The target was Protein yippee-like from Micromonas.

Target sequence: MPPHVGRESAANPQPLRGLERPVMSSPSASSKLTGNRIYSCSFCRNHNAYHDDIISKAFQGRHGRAFLFNDVCNITLGGKEDRLLMTGLHTVRDVFCASCSSLLGWKYDFAYEQSQKYKEGKFIVEKAMVLHEGGW

Starting minibinder: MLEERFELLKRLADNNPEIVERIMASVRDPNARKRAEYYFEEYKKTGDEKVARKLMMEILEPQ

Predicted starting complex, target first:
């Protein structure tokens, strides 16, 4: 189900999200999300996240605005990379759509600055890489 | 904040160059990556802070 296999990040336990399990990231198969307000990949329409999992809309990615999500689904992760961000040194992994391999954003694995540790385990998705599935 | 990132970069470049190498390897634009590599080598030779700022501008991400 859901998403990736490392650990389920579903702090909200309800079907409100529709997804029930796993992942993020599911390995190769895509799971259809059944809850409200879904973001889908702008290239292939695979379902990648619920709006209700947004922690913050105040991020910037490489292509404009980005959203910080508590969890995402139907993605694969790249290898660990060190990046120097305006907020300090971080270790991250790229996040790709599991269906079409489009780069959607990245996952924060580690933040060196104490003030930034709230990002650890969370995901950036660039607004330009997703659509409101169903037009909402 | 930008000055804090510059001071962090200088400390990494002086004391942990392998971390700077990993950061440069993550830069996706190959032209930016080549410029960063050039600036890092020049910084190692000269200690010139203007060169270190150019390096930072190639590798710093906005988040």
């Amino acid at each position: 189900m859901p998403p990736h296999v490392g650990r389920e990040s579903a702090a909200n336990p309800q079907p409100l999200r529709g997804l029930e399990r796993p992942v993020m990231s599911s390995p190769s198969a895509s799971s259809k999300l059944t809850g409200n307000r879904i973001y889908s990949c702008s290239f292939c329409r695979n379902h990648n996240a619920y709006h209700d999992d947004i922690i913050s809309k105040a991020f910037q990615g490489r292509h404009g605005r980005a959203f910080l999500f508590n969890d995402v689904c139907n993605i694969t992760l790249g290898g660990k990379e060190d990046r120097l961000l305006m907020t300090g040194l971080h270790t991250v992994r790229d996040v790709f759509c599991a269906s079409c391999s489009s780069l959607l954003g990245w996952k924060y694995d580690f933040a060196y600055e104490q003030s930034q540790k709230y990002k650890e385990g969370k995901f950036i998705v660039e607004k330009a890489m997703v659509l409101h599935e169903g037009g909402w | 904040m930008l000055e804090e990132r510059f001071e962090l970069l200088k400390r990494l470049a002086d004391n942990n160059p392998e971390i700077v190498e990993r950061i440069m390897a993550s830069v996706r634009d190959p032209n930016a990556r080549k410029r960063a590599e050039y600036y890092f080598e020049e910084y190692k030779k000269t200690g010139d802070e203007k060169v270190a700022r150019k390096l930072m501008m190639e590798i710093l991400e906005p988040q």

All structures and changes in binding described here came from a computational model, and none was measured.

The first trial changed R to H at position 5, in the binder's first helix, and I to V at position 19, in its second. The pair was predicted to be strongly deleterious. R5 had lain against the target's M86 and G88, hydrogen bonded to the M86 backbone and formed a salt bridge with E113, while I19 had only grazed L89. Histidine lacks arginine's reach and reliable charge, but the variant could not be placed with confidence, so the cause remained uncertain.

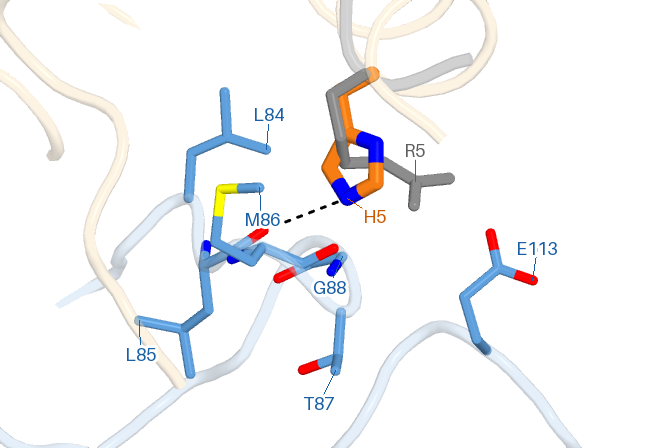
R to H at position 5 near the target's M86, G88 and E113, with the old side chain gray, the new one orange and target residues blue. Dashes in these pictures mark polar contacts in a single prediction; a bond that most other predictions lack is treated as absent in the text.

Next, in the binder's C-terminal tail, came L to F at position 60 and E to Q at position 61. This design scored below the running best, which was still the starting sequence. L60 had rested on the target's L84, L85 and M86. E61 had made backbone-to-backbone hydrogen bonds with L84 and M86, plus a salt bridge with R62. A ring may have been too bulky at 60, though without a reliable pose the two changes could not be separated.

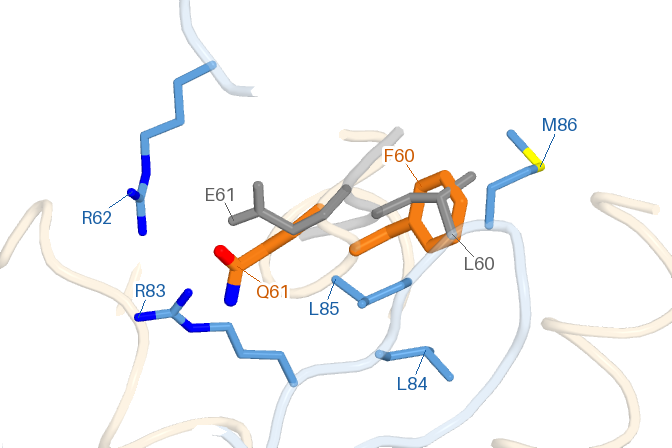
L to F at position 60 and E to Q at position 61, beside target residues R62 and L84 to M86.

Changing L to H at position 12, in the first helix, was computed to be unfavorable. The leucine had hardly reached the target's L89, whereas histidine packed against L89 and Y112 and hydrogen bonded to E113. The binder's L8, L9 and R11 also gained contacts, but R5 lost its hold on G88 and E113. The helix seemed to have settled differently, and its added contacts brought no predicted benefit.

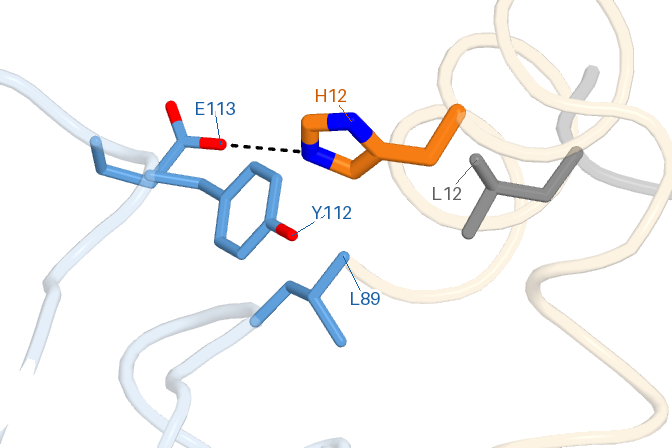
L to H at position 12 near the target's L89, Y112 and E113, with the old binder laid onto the new pose.

The fourth trial combined L to W at position 8 with E to M at position 61, and scored far below the running best. L8, in the first helix, had brushed the target's L84 and L89. Tryptophan needs much more room, and methionine could not keep E61's salt bridge with R62. Either might have mattered, but no trustworthy pose emerged to show which.

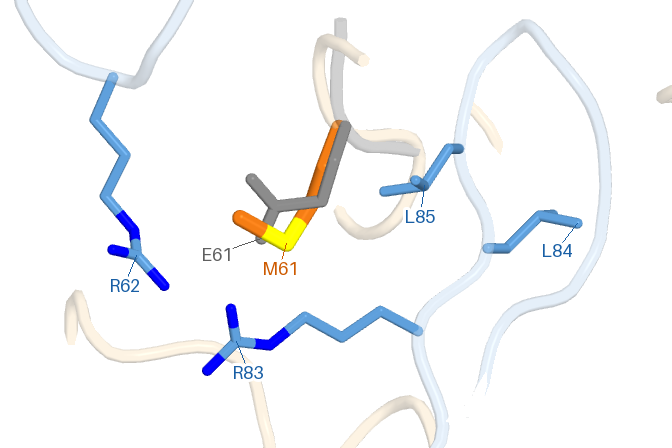
E to M at position 61, with the target's R62, R83, L84 and L85.

I to T at position 59, together with Q to I at position 63, was predicted to be deleterious. I59, in the fourth helix, had packed on the target's L84, which the smaller, more polar threonine scarcely reached. At the binder's C-terminus, Q63 had sat loosely near Q60, L85, T87, W106, Y108 and K119, and isoleucine packed against the target's F59, Q60 and W106. That new packing evidently did not make up for whatever the pair cost.

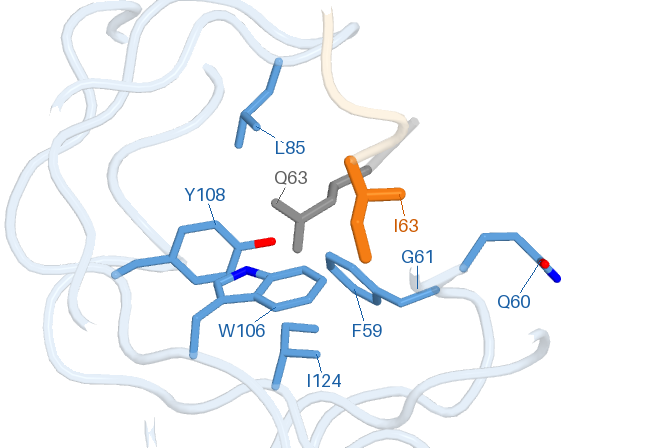
Q to I at position 63, among the target's F59, Q60, W106 and Y108.

The sixth trial changed L to I at position 9 and I to A at position 59, and was computed to be unfavorable. Position 9, in the first helix, only skimmed the target's L84 with either residue. Alanine at 59 gave up most of the packing on L84, and the binder's E61 lost its backbone hydrogen bond with M86 while gaining contact with R83. Both designs with a smaller residue at 59 had now fallen short, suggesting that L84 needed the hydrophobic cover, although neither change was tested alone.

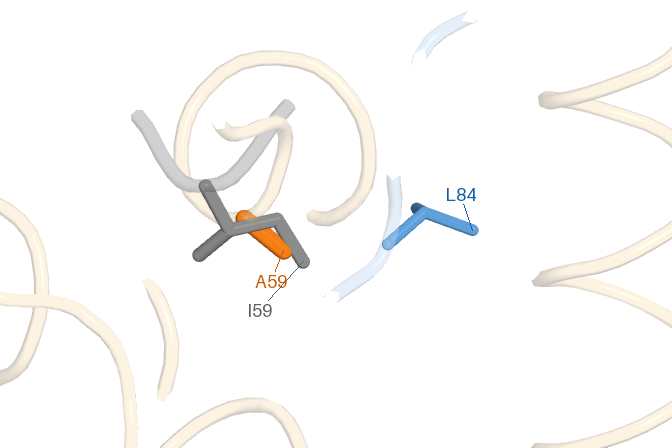
I to A at position 59, opposite the target's L84.

Then came L to V at position 60 and Q to D at position 63. The pair was predicted to be strongly beneficial and became the running best. Valine kept contact with the target's L84 and M86 but let go of L85. Where glutamine had been loosely held, D63 packed against L85, T87 and W106, hydrogen bonded to T87 and Y108, and formed a salt bridge with K119. Its backbone also paired with that of the target's Q60. A short carboxylate appeared well suited to two hydroxyl donors and a lysine gathered in one place.

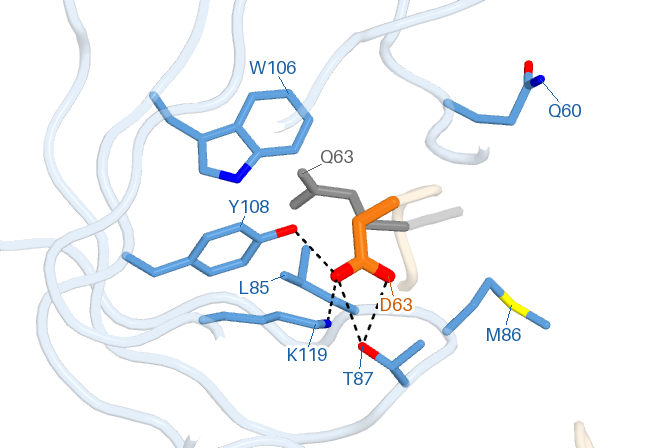
Q to D at position 63, surrounded by the target's T87, W106, Y108 and K119.

The eighth trial changed D to Q at position 63, restoring the original residue while keeping V60. It scored far below the running best. Glutamine touched the target's F59 and T87 and made hydrogen bonds involving backbone atoms with Q60, Y108 and K119, but the salt bridge and the packing on L85 and W106 were gone. Because this change stood alone, it showed that the predicted advantage depended heavily on aspartate.

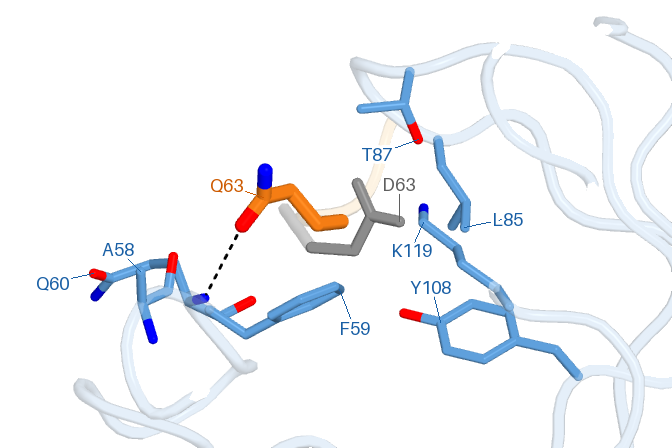
D to Q at position 63, with the target's F59, Q60, T87, Y108 and K119.

Pairing M to Y at position 1 with D to Q at position 63 was computed to be highly unfavorable. At the binder's N-terminus, tyrosine simply took over methionine's contact with the target's M86. Q63 again lacked the salt bridge to K119 and the hydrogen bond to T87, so losing aspartate was probably enough to explain the result.

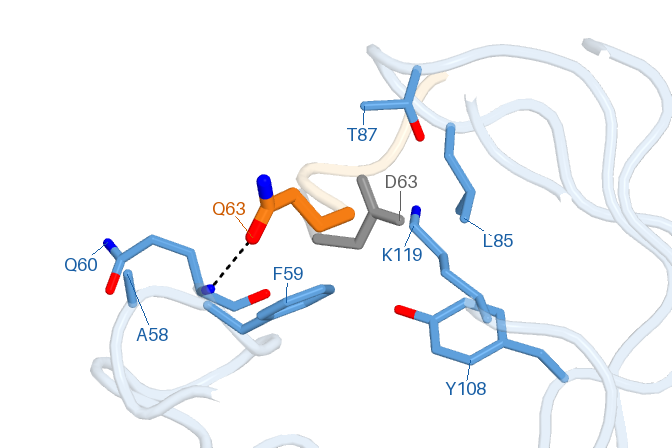
D to Q at position 63, near the target's F59, Q60, Y108 and K119.

In the tenth trial, L to E at position 9 accompanied R to S at position 28, and the predicted effect was strongly deleterious. L9 had been marginal against the target's L84, and glutamate made no lasting contact. R28, in the loop after the second helix, had formed a salt bridge with D94 despite lying near the positive R62 and R83. Serine could not reach D94 and only grazed R62. The lost bridge was a plausible cause, as was placing a charge beside hydrophobic L84.

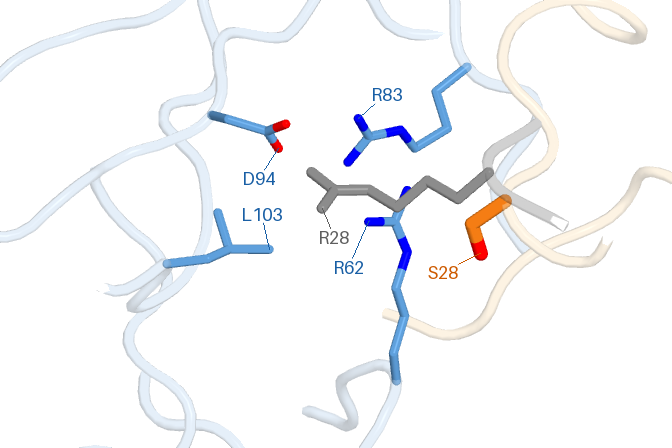
R to S at position 28, facing the target's R62, R83 and D94.

A design with L to H at position 2 and R to Y at position 5 scored well below the running best, by a large margin. L2, at the start of the first helix, had packed on the target's M86, which histidine hardly met. Tyrosine spread across M86, T87, G88 and E113 and hydrogen bonded to the T87 backbone, in place of arginine's bond to M86. Poorer cover of M86 or a ring that fitted this loop badly could have been responsible.

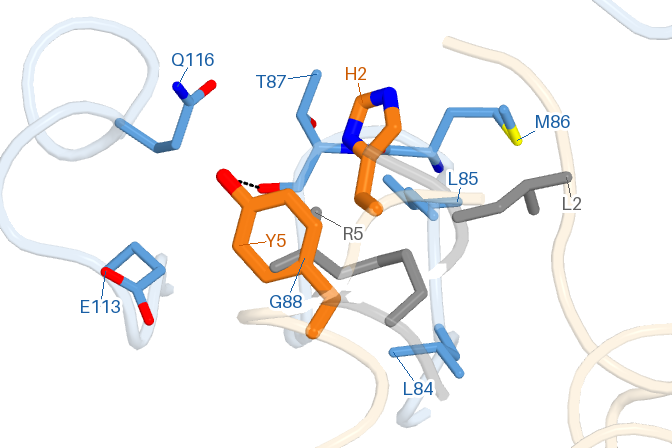
L to H at position 2 and R to Y at position 5, along the target's M86, T87, G88 and E113.

On its own, I to M at position 19 was predicted to be beneficial, and it was carried forward. Isoleucine had only just reached the target's L89, whereas methionine packed against D82, L89 and Y112. Its longer, unbranched side chain probably bridged a gap between the second helix and the target's strands.

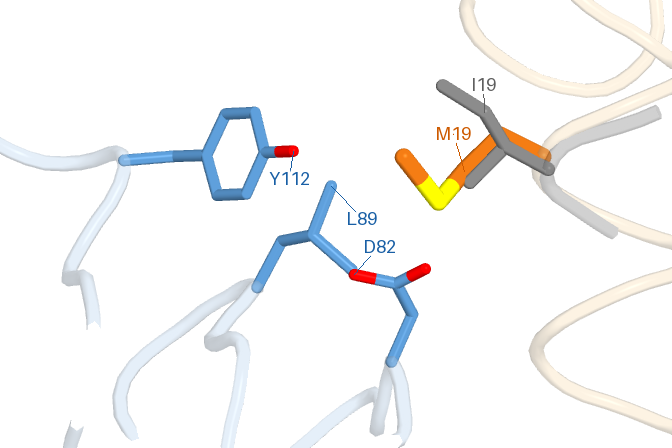
I to M at position 19, with the target's D82, L89 and Y112.

The thirteenth trial changed R to N at position 5 and E to Q at position 61. It scored above the running best and replaced it. Asparagine gave up arginine's contacts with the target's G88 and E113, but packed on L84 and hydrogen bonded to the backbone of both L85 and M86, a good use of a short amide. Q61 lost the salt bridge with R62, lay against R83 and kept both backbone hydrogen bonds. The binder's L8, L12 and S26 each shed some packing. Neither change could be credited alone, but those two salt bridges were apparently dispensable here, and Q61's success cast more suspicion on F60 in the second trial.

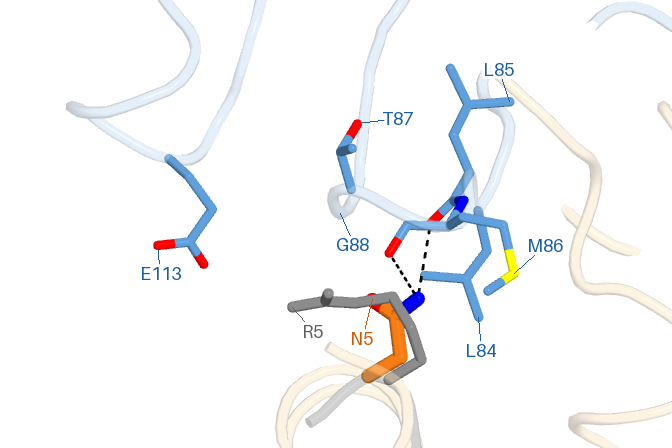
R to N at position 5, beside the target's L84, L85, M86 and E113.

M to Y at position 1, combined with R to K at position 22, was predicted to be neutral and was not kept. Tyrosine packed on the target's M86 and T87, where methionine in this design had only brushed M86. In the second helix, lysine lost R22's salt bridge with D82. A gain and a loss may have cancelled, or neither may have mattered much.

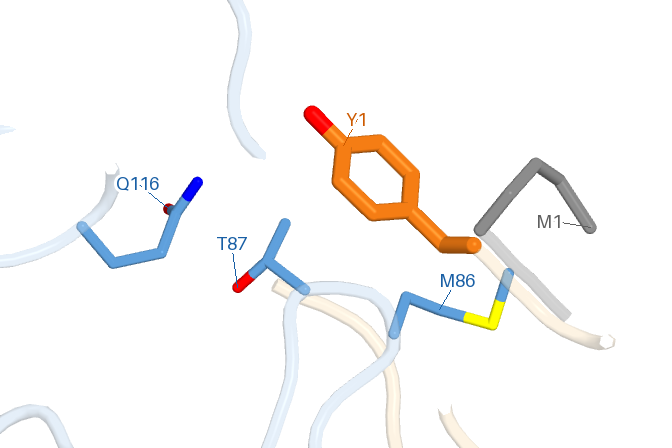
M to Y at position 1, near the target's M86 and T87.

Changing I to V at position 23 scored level with the running best, so isoleucine stayed. I23, in the second helix, had packed on the target's L84 and L89. Valine kept L84 and touched D82 instead of L89, while the binder's V60 gained contact with L84. The position seemed to tolerate a slightly smaller hydrophobic residue.

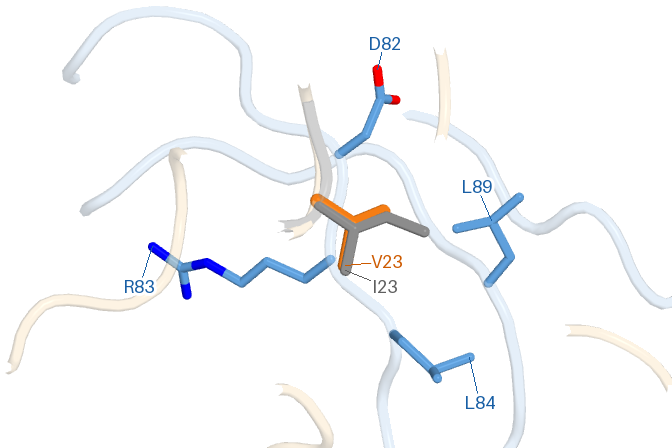
I to V at position 23, against the target's D82, L84 and L89.

The sixteenth trial changed S to L at position 26 and R to F at position 28, and was computed to be very unfavorable. S26, in the second helix, had hydrogen bonded to the backbone of the target's D82, whereas leucine merely packed on E81. Phenylalanine kept contact with R62 but could not pair with D94. The binder's M19 and I23 also lost packing, suggesting that these polar contacts had helped seat the helix.

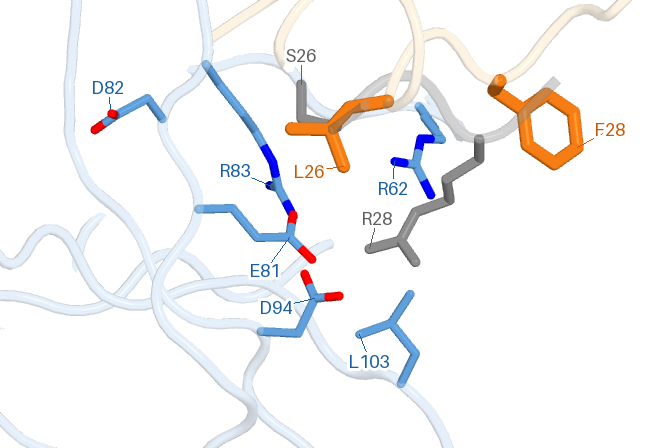
S to L at position 26 and R to F at position 28, with the target's R62, E81, D82 and D94.

The best design overall came from the thirteenth trial and carried N5, M19, V60, Q61 and D63. It scored far above the starting design, with a confidently predicted interface.

Final minibinder: MLEENFELLKRLADNNPEMVERIMASVRDPNARKRAEYYFEEYKKTGDEKVARKLMMEIVQPD

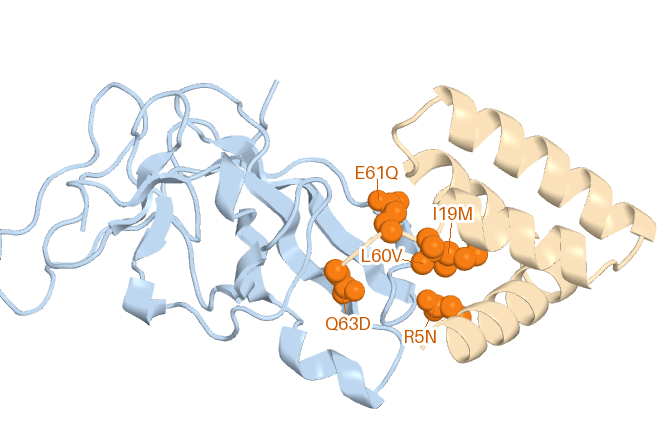
The final complex, with the target pale blue, the binder pale orange and the side chains that differ from the start as orange spheres.

Taken together, the predictions favored a binder built around the target's strand and loop from D82 to L89. The clearest preference was for aspartate at binder position 63, facing T87, Y108 and K119. Aliphatic side chains covered the hydrophobic patch: L2 and V60 on M86, I23 and I59 on L84, and the long M19 reaching L89. Short polar residues, N5 and S26, bonded to exposed target backbone, while the main chain at position 61 paired with L84 and M86 without needing an acidic side chain. Arginine at 28 supplied the bridge to D94, and both designs lacking it fared much worse.

The predictions argued most directly against glutamine at 63 and histidine at 12. With less certainty, since these changes came in pairs, they also argued against rings at 2, 5, 8 and 60, smaller residues at 59, and replacing the polar groups at 26 and 28 with hydrophobic ones.